Client: Which surface of the target does this minibinder cover?

Consultant: It covers a patch of the DUF6924 domain-containing protein from Aeromicrobium where helices and loops present hydrophobic side chains among hydrogen-bonding groups. Every structure and binding effect we discuss is computed, not measured.

Client: The target sequence is: MFEFPEGATPLVRTWFGDHAAWQAVLAEVVTRAQERDEFAYVETVDDPTLATLSLAELAALHPSPTGLSLVIVADQHAMTESGLPLLLLRADGTVPPEQMRVEAEHVAIVEINVAQLANLDWEDFAGRVDPDGVFRGFR

The starting binder is: FEEDVRKIKILLKSNGAKEHADKVEKKAEAGGTIEEVIALAEEALEDNPDDLDLQFTLKNLLKKIKAQ

Backbone model:
């Protein structure tokens, strides 16, 4: 029986060419969150069969999609670029899903404020990405 | 009350302000008011003026709590 923690945000691996890069993603997203917040709401998915899914299919993986729901994708770009810019998908049922890049060290603050606390909205982060489309913290 | 304290505590911890999160928790356990809890959270803002993630996120949460 597979049960996710309530409100879990999936972190989905879609590129399998560098295991050390995947471990670096986990360290920044999962380990760092656990050190700062005892309520880690990110559930990792390391399944090579998901590597071929579309963004719409990836966003549909969220166990309880709502307007507050996110799916985090560790694709090749995220795992090979400086800062590990993970792909965040807005999992609210819209097709195609809205998306933005978030450096791994900032993913937790986006996830917590959007998906868990409903303190800030998707637009609060997506409107503050750098010129290259990556959110690197509030500036 | 309890939900607001939980949100403040989570946000403080997630931004690395664990000591202030502990102060907030202790104040609430001791029967403190929401105003006393907010004041402790505002100390985190004063103590960390260059932490822009904390500034934007916690200021917004406190604004929402005060508007209730």
């Amino acid at each position: 029986m597979f049960e996710f923690p309530e409100g879990a945000t999936p972190l989905v691996r879609t590129w399998f060419g560098d295991h050390a890069a995947w471990q670096a993603v986990l360290a920044e997203v999962v380990t760092r969150a656990q050190e700062r917040d005892e309520f880690a709401y990110v559930e990792t998915v390391d399944d090579p069969t998901l590597a071929t899914l579309s963004l719409a299919e990836l966003a549909a993986l969220h166990p309880s999609p709502t307007g507050l729901s996110l799916v985090i994708v560790a694709d090749q770009h995220a795992m090979t670029e400086s800062g590990l810019p993970l792909l965040l998908l807005r999992a609210d049922g819209t097709v195609p899903p809205e998306q933005m890049r978030v450096e791994a060290e900032h993913v937790a603050i986006v996830e917590i404020n959007v998906a868990q606390l409903a303190n800030l909205d998707w637009e609060d982060f997506a409107g503050r990405v750098d010129p290259d489309g990556v959110f690197r913290g509030f500036r | 009350f309890e939900e607001d304290v939980r949100k403040i505590k989570i946000l403080l911890k997630s931004n690395g302000a664990k000591e202030h999160a502990d102060k907030v928790e202790k104040k609430a356990e001791a029967g403190g008011t929401i105003e006393e809890v907010i004041a402790l959270a505002e100390e985190a803002l004063e103590d960390n003026p260059d932490d822009l993630d904390l500034q934007f996120t916690l200021k917004n949460l406190l604004k929402k709590i005060k508007a209730q």

How do they meet?

Consultant: From binder helix 1, Lys7, Ile10 and Leu11 gather around target Leu117, with Ile10 also reaching target Phe39. From helix 4, Leu52, Asp53, Phe56 and Thr57 lie against target Phe138, while Thr57, Asn60, Leu61 and Lys64 hydrogen-bond to target Asn119. This binder is our initial parent sequence, meaning the best design so far.

Client: What does Ile10Pro + Thr57Ile + Asn60Gln do?

Consultant: Predicted binding is greatly reduced, and the mutant has no reliable placement. Proline probably distorts helix 1 where Ile10 meets target Phe39 and Leu117, although both helix 4 mutations also alter interface residues.

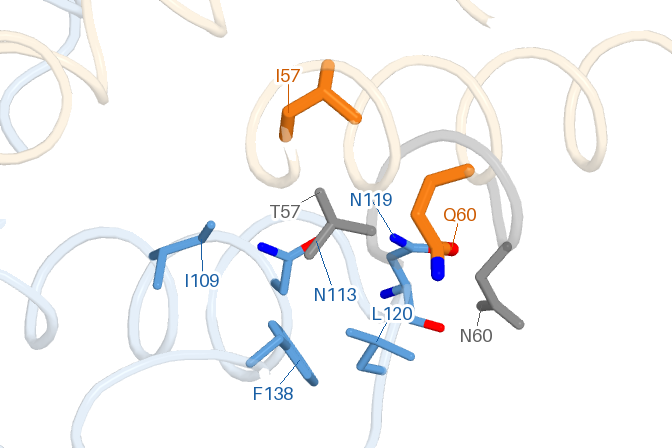
Thr57Ile and Asn60Gln overlaid on the parent's pose near target Ile109, Asn119 and Leu120, with old side chains gray, new ones orange and target residues blue. Each close-up shows one of several predicted models, with close polar atoms joined by dashes; the text goes by what most predictions agree on, which may be fewer bonds.

Client: And Lys7Glu + Ile10Trp + Lys64Arg?

Consultant: The predicted effect is negative. Glu7 still touches target Leu117, while the bulky Trp10 trades target Phe39 for Tyr41, Ile112 and Gln116. Arg64 loses lysine's hydrogen bonds to the backbone of target Ala118 and Asn119, and binder Thr57 leaves target Phe138. The new packing apparently fails to repay those losses.

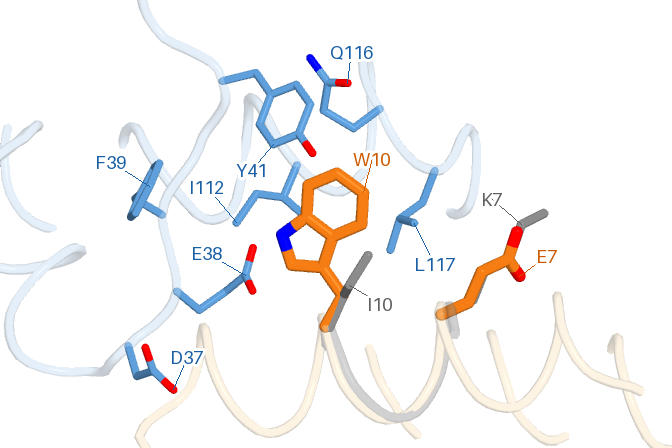
Ile10Trp and Lys7Glu beside target Phe39, Tyr41 and Leu117.

Client: What about Arg6Ser + Asp53Ile + Leu61Tyr?

Consultant: Predicted binding is sharply reduced, with no dependable pose. Isoleucine cannot reproduce Asp53's hydrogen bond to target His106, and tyrosine may crowd target Asn119, but neither explanation is isolated.

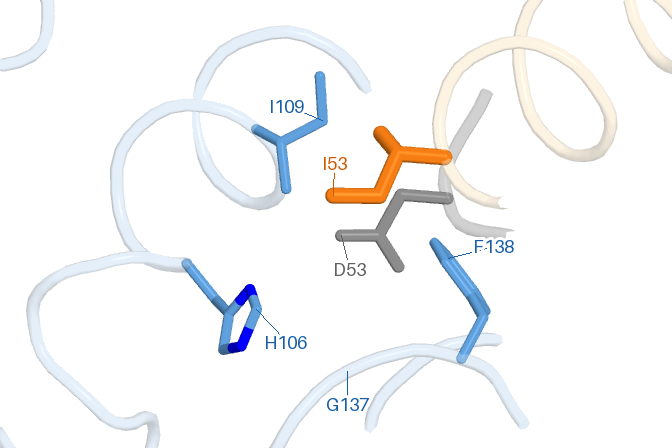
Asp53Ile beside target His106, Ile109 and Phe138.

Client: How does Leu52Tyr + Thr57Gly fare?

Consultant: Predicted binding is essentially unchanged, so the parent sequence stays. Tyr52 covers target Phe138 and Arg139 as leucine does. Gly57 gives up threonine's packing but keeps the backbone hydrogen bond to target Asn119. Binder Ser14 gains contact with target Arg36, which may help compensate.

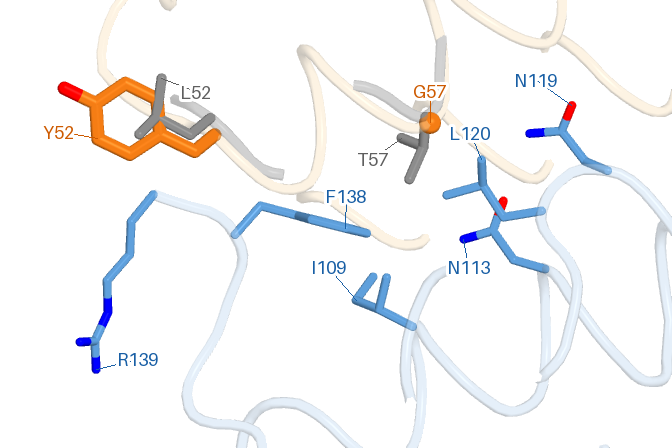
Thr57Gly and Leu52Tyr with target Asn119, Phe138 and Arg139.

Client: And Lys13Trp + Asn60Leu + Leu61Asp?

Consultant: This has a strongly negative predicted effect and leaves the pose uncertain. Lys13, on helix 1, only grazes the target to begin with. Leucine cannot supply Asn60's side-chain hydrogen bonds to target Asn119, and a charge at binder position 61 could be costly to bury.

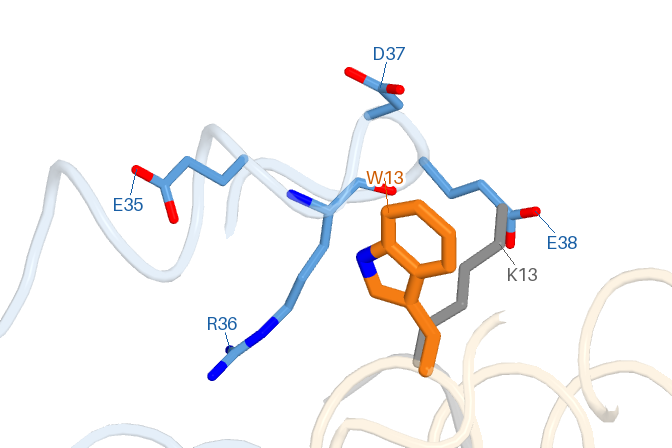
Lys13Trp near target Arg36, Asp37 and Glu38.

Client: What happens with Lys7Leu + Asn60Ile?

Consultant: Predicted binding is reduced. Leu7 keeps contact with target Leu117, and Ile60 with target Leu120, but Asn60's hydrogen bonds vanish. So do those from Leu61 to target Asn119 and from Lys64 to target Ala118, suggesting that Asn60 steadies a wider polar network.

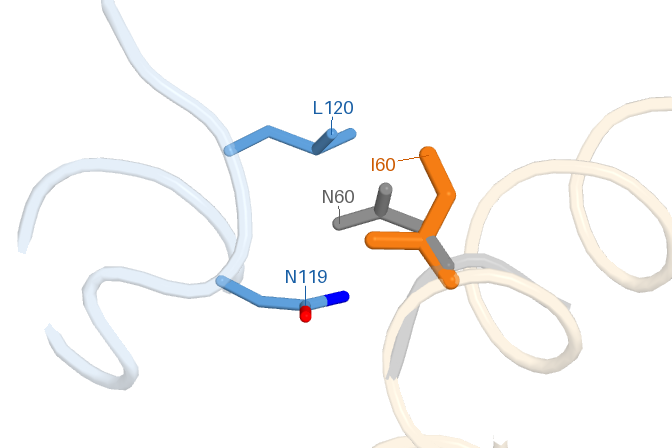
Asn60Ile beside target Asn119 and Leu120.

Client: What about Ser14Tyr + Ala39Arg?

Consultant: Predicted binding is improved, and this becomes the parent sequence. Where Ser14 on helix 1 only brushes the surface, tyrosine rests against target Ala108, Ile109 and Ile112, and its backbone hydrogen-bonds to target Arg36. Binder Asp53 loses its hold on target Phe138. Covering hydrophobic surface plausibly explains the gain, though Arg39, on helix 3 without lasting target contact, could contribute indirectly.

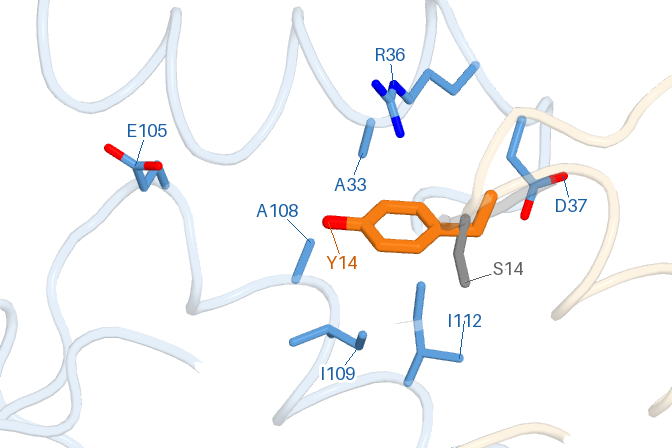
Ser14Tyr among target Arg36, Ala108, Ile109 and Ile112.

Client: And Arg6Tyr + Leu11Val + Leu52Tyr?

Consultant: The predicted effect is strongly negative, and no trustworthy pose emerges. Tyr52 appears in an earlier neutral mutant, so suspicion falls on helix 1. Valine may be too short to replace Leu11 against target Leu117, or Tyr6 may fit poorly at the rim.

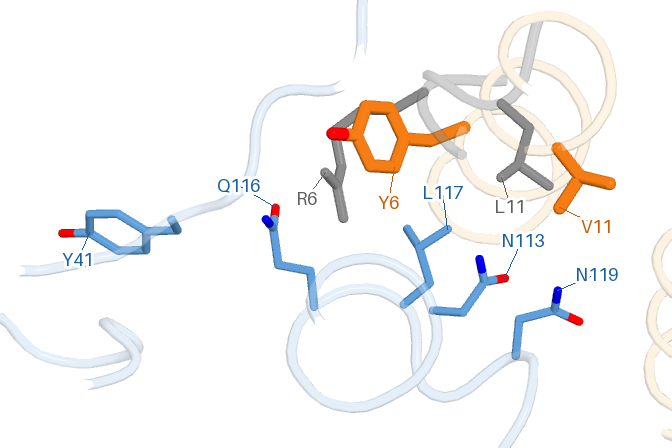
Arg6Tyr and Leu11Val near target Tyr41, Gln116 and Leu117.

Client: How about Arg6Ser + Leu11Trp + Thr57Asn?

Consultant: Predicted binding is much reduced, with no clear docking arrangement. Tryptophan may be too large beside target Leu117, and asparagine lacks the methyl group that threonine can offer target Ile109 and Phe138.

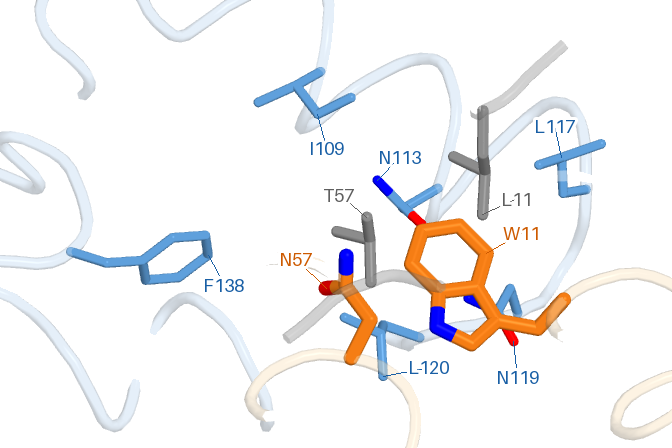
Thr57Asn and Leu11Trp with target Ile109, Leu117 and Phe138.

Client: What does Leu61Met do alone?

Consultant: Its predicted effect is negative. Methionine preserves the packing and backbone hydrogen bond with target Asn119 and even reaches target Leu117, so the contacts do not explain the loss.

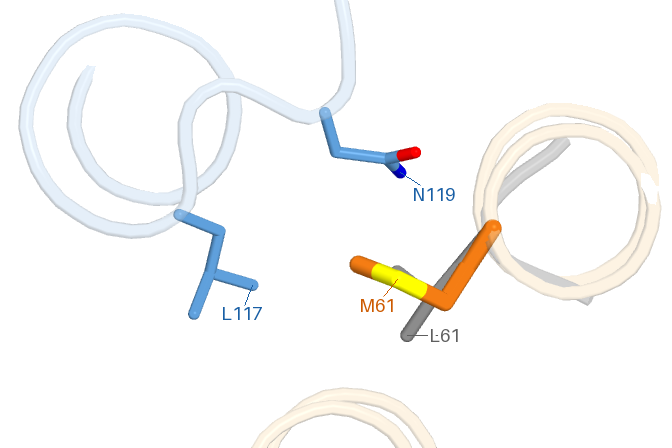
Leu61Met beside target Leu117 and Asn119.

Client: And Phe1Met + Tyr14Ser + Thr57Gln?

Consultant: The predicted effect is positive, and all three mutations enter the parent sequence. Glutamine's longer, amide-tipped side chain adds a hydrogen bond to target Asn113 and touches target Leu120 instead of Phe138. Binder Asp53 regains its bond to the backbone of target Phe138. Ser14 surrenders tyrosine's hydrophobic contacts and rests against target Arg36, while Met1, in a loop, makes no lasting contact. Gln57 is a plausible contributor, but its share is not isolated.

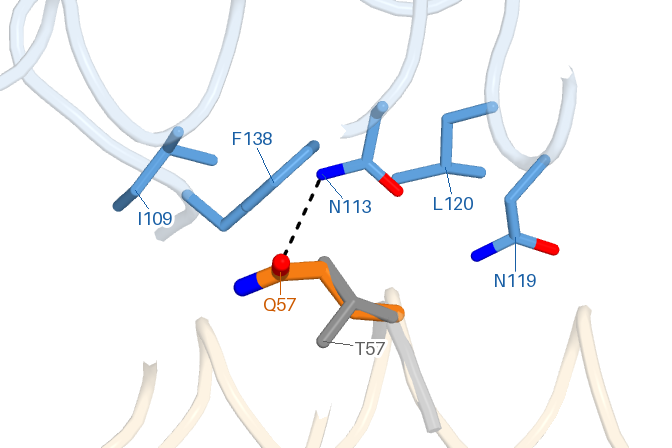
Thr57Gln among target Ile109, Asn113, Asn119 and Leu120.

Client: What comes of Lys7Met + Asp53Ile?

Consultant: Predicted binding is greatly reduced, and the binder cannot be placed with confidence. In the parent sequence, Lys7 and Asp53 hydrogen-bond to the target backbone at Leu117 and Phe138, respectively. Nonpolar replacements probably leave those backbone groups unsatisfied.

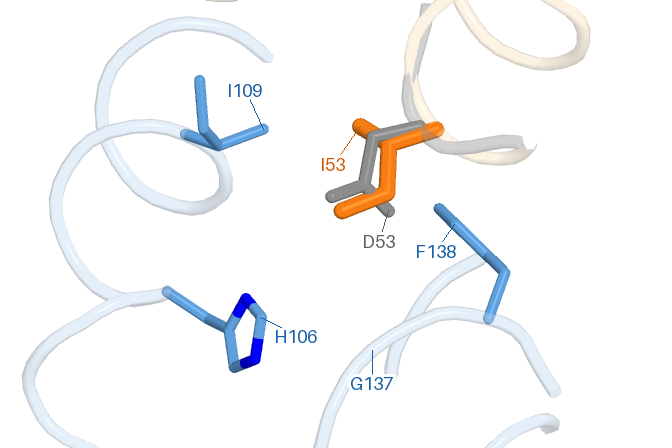
Asp53Ile near target His106, Gly137 and Phe138.

Client: And Lys13Tyr + Ser14Glu + Asn60Phe?

Consultant: Together they have a large negative predicted effect. Glu14 gains a salt bridge with target Arg36, but Tyr13 loses lysine's salt bridge with target Glu38 and its contact with target Phe39. Phe60 lies against target Asn119 and Leu120 without hydrogen bonding, and Leu61's backbone bond goes too. Again, packing seems a poor substitute for that network.

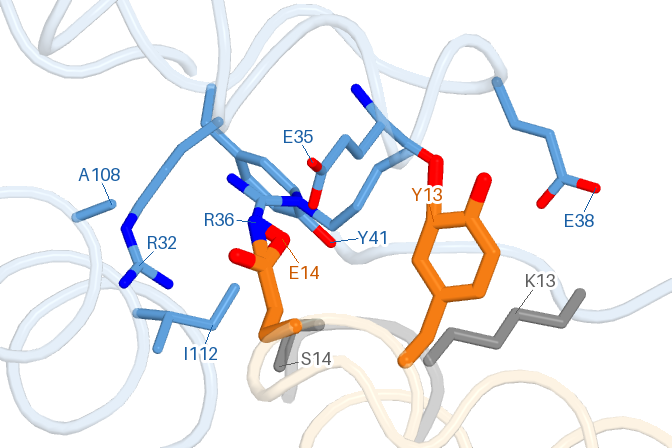
Ser14Glu and Lys13Tyr near target Arg36 and Glu38.

Client: How does Leu52Val + Gln57Thr + Leu61Gln compare?

Consultant: It leaves predicted binding about unchanged, and is not carried forward. Val52 still meets target Phe138 and Arg139, and Gln61 keeps leucine's contacts with target Asn119. Hydrogen bonds from Gln57 to target Asn113 and from Asp53 to target Phe138 disappear, so neither looks indispensable.

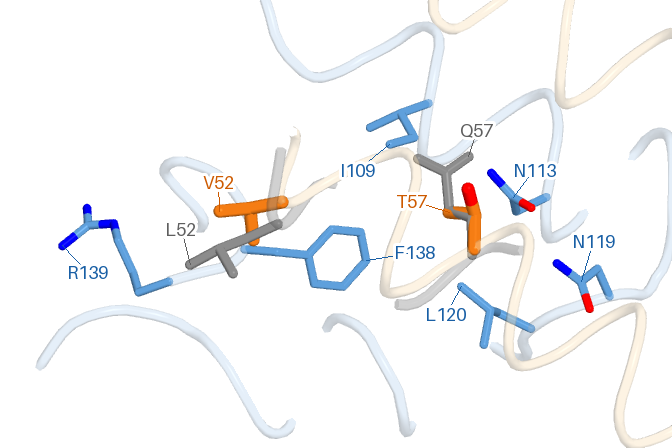
Gln57Thr and Leu52Val with target Asn113, Phe138 and Arg139.

Client: What about Leu11Ile?

Consultant: Predicted binding is improved, making this mutant the parent sequence. Both isomers sit against target Leu117, so the contacts alone do not explain the gain. Isoleucine branches closer to the backbone and may fit more snugly at the same size.

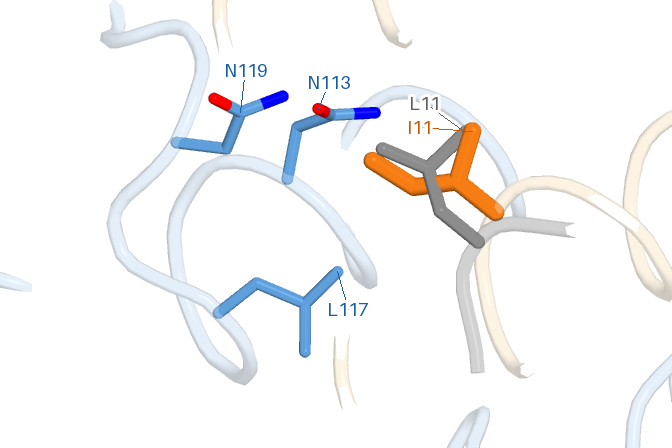
Leu11Ile near target Asn113, Leu117 and Asn119.

Client: And Arg6Phe + Lys13Leu + Leu61Tyr?

Consultant: Predicted binding is heavily reduced. Phe6 has no stable target contact, Leu13 gains target Phe39, and Tyr61 retains the contacts with target Asn119. Asp53 loses its bond to target Phe138, which hardly explains so large a drop. Replacing two charged rim residues with hydrophobic ones may matter.

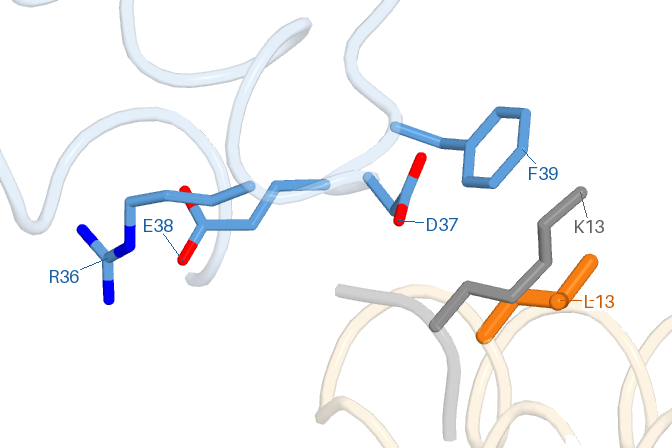
Lys13Leu beside target Arg36, Glu38 and Phe39.

Client: What does Ile10Arg + Lys13Arg + Gln57Arg do?

Consultant: The predicted effect is strongly negative, without a credible pose. Lys13Arg conserves charge at the rim, but the other mutations bring long, charged side chains to where Ile10 meets target Phe39 and Leu117, and Gln57 meets target Ile109 and Leu120. Those hydrophobic surfaces probably accommodate them poorly.

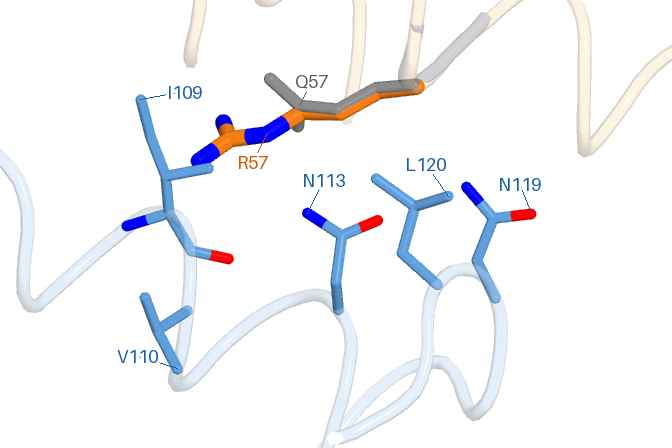
Gln57Arg overlaid on the parent's pose near target Ile109, Asn113 and Leu120.

Client: Which design is best overall?

Consultant: It carries Phe1Met + Leu11Ile + Ala39Arg + Thr57Gln, with greatly improved predicted binding over the start and a confidently modelled interface. Its sequence is: MEEDVRKIKIILKSNGAKEHADKVEKKAEAGGTIEEVIRLAEEALEDNPDDLDLQFQLKNLLKKIKAQ

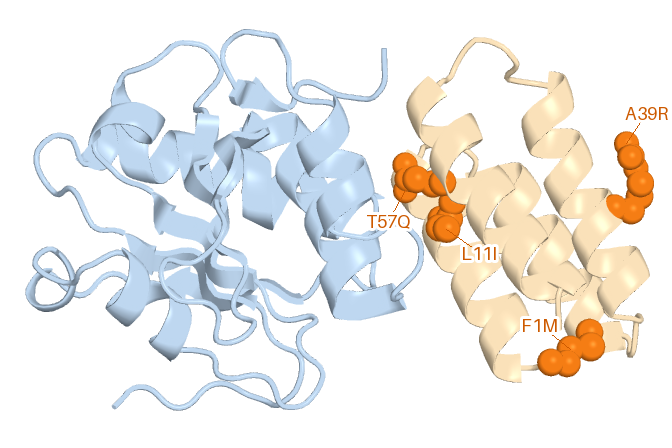
The final complex, with the target pale blue, the binder pale orange and side chains that differ from the start as orange spheres.

Client: So what does this target want from a binder?

Consultant: On helix 1, the predictions favor medium-sized aliphatic side chains around target Leu117 and Phe39: isoleucine at positions 10 and 11, with Lys7 reaching the target backbone. Leu11Ile is the only gain traced to a single mutation.

On helix 4, they favor Asn60 and Lys64 hydrogen-bonding to the target's Asn119 loop, leucine over methionine at 61, and Asp53 beside target Phe138. Phe56 packs against target Arg128 and Phe138 but is never varied. Position 57 suits an uncharged residue such as glutamine or threonine, and position 52 appears tolerant of different sizes.

They disfavor hydrophobic replacements for Asp53 or Asn60, and proline, arginine or tryptophan at position 10, although that evidence comes from combined mutations. Overall, the predictions favor refining the hydrophobic fit around target Leu117 while preserving the hydrogen bonds around target Asn119.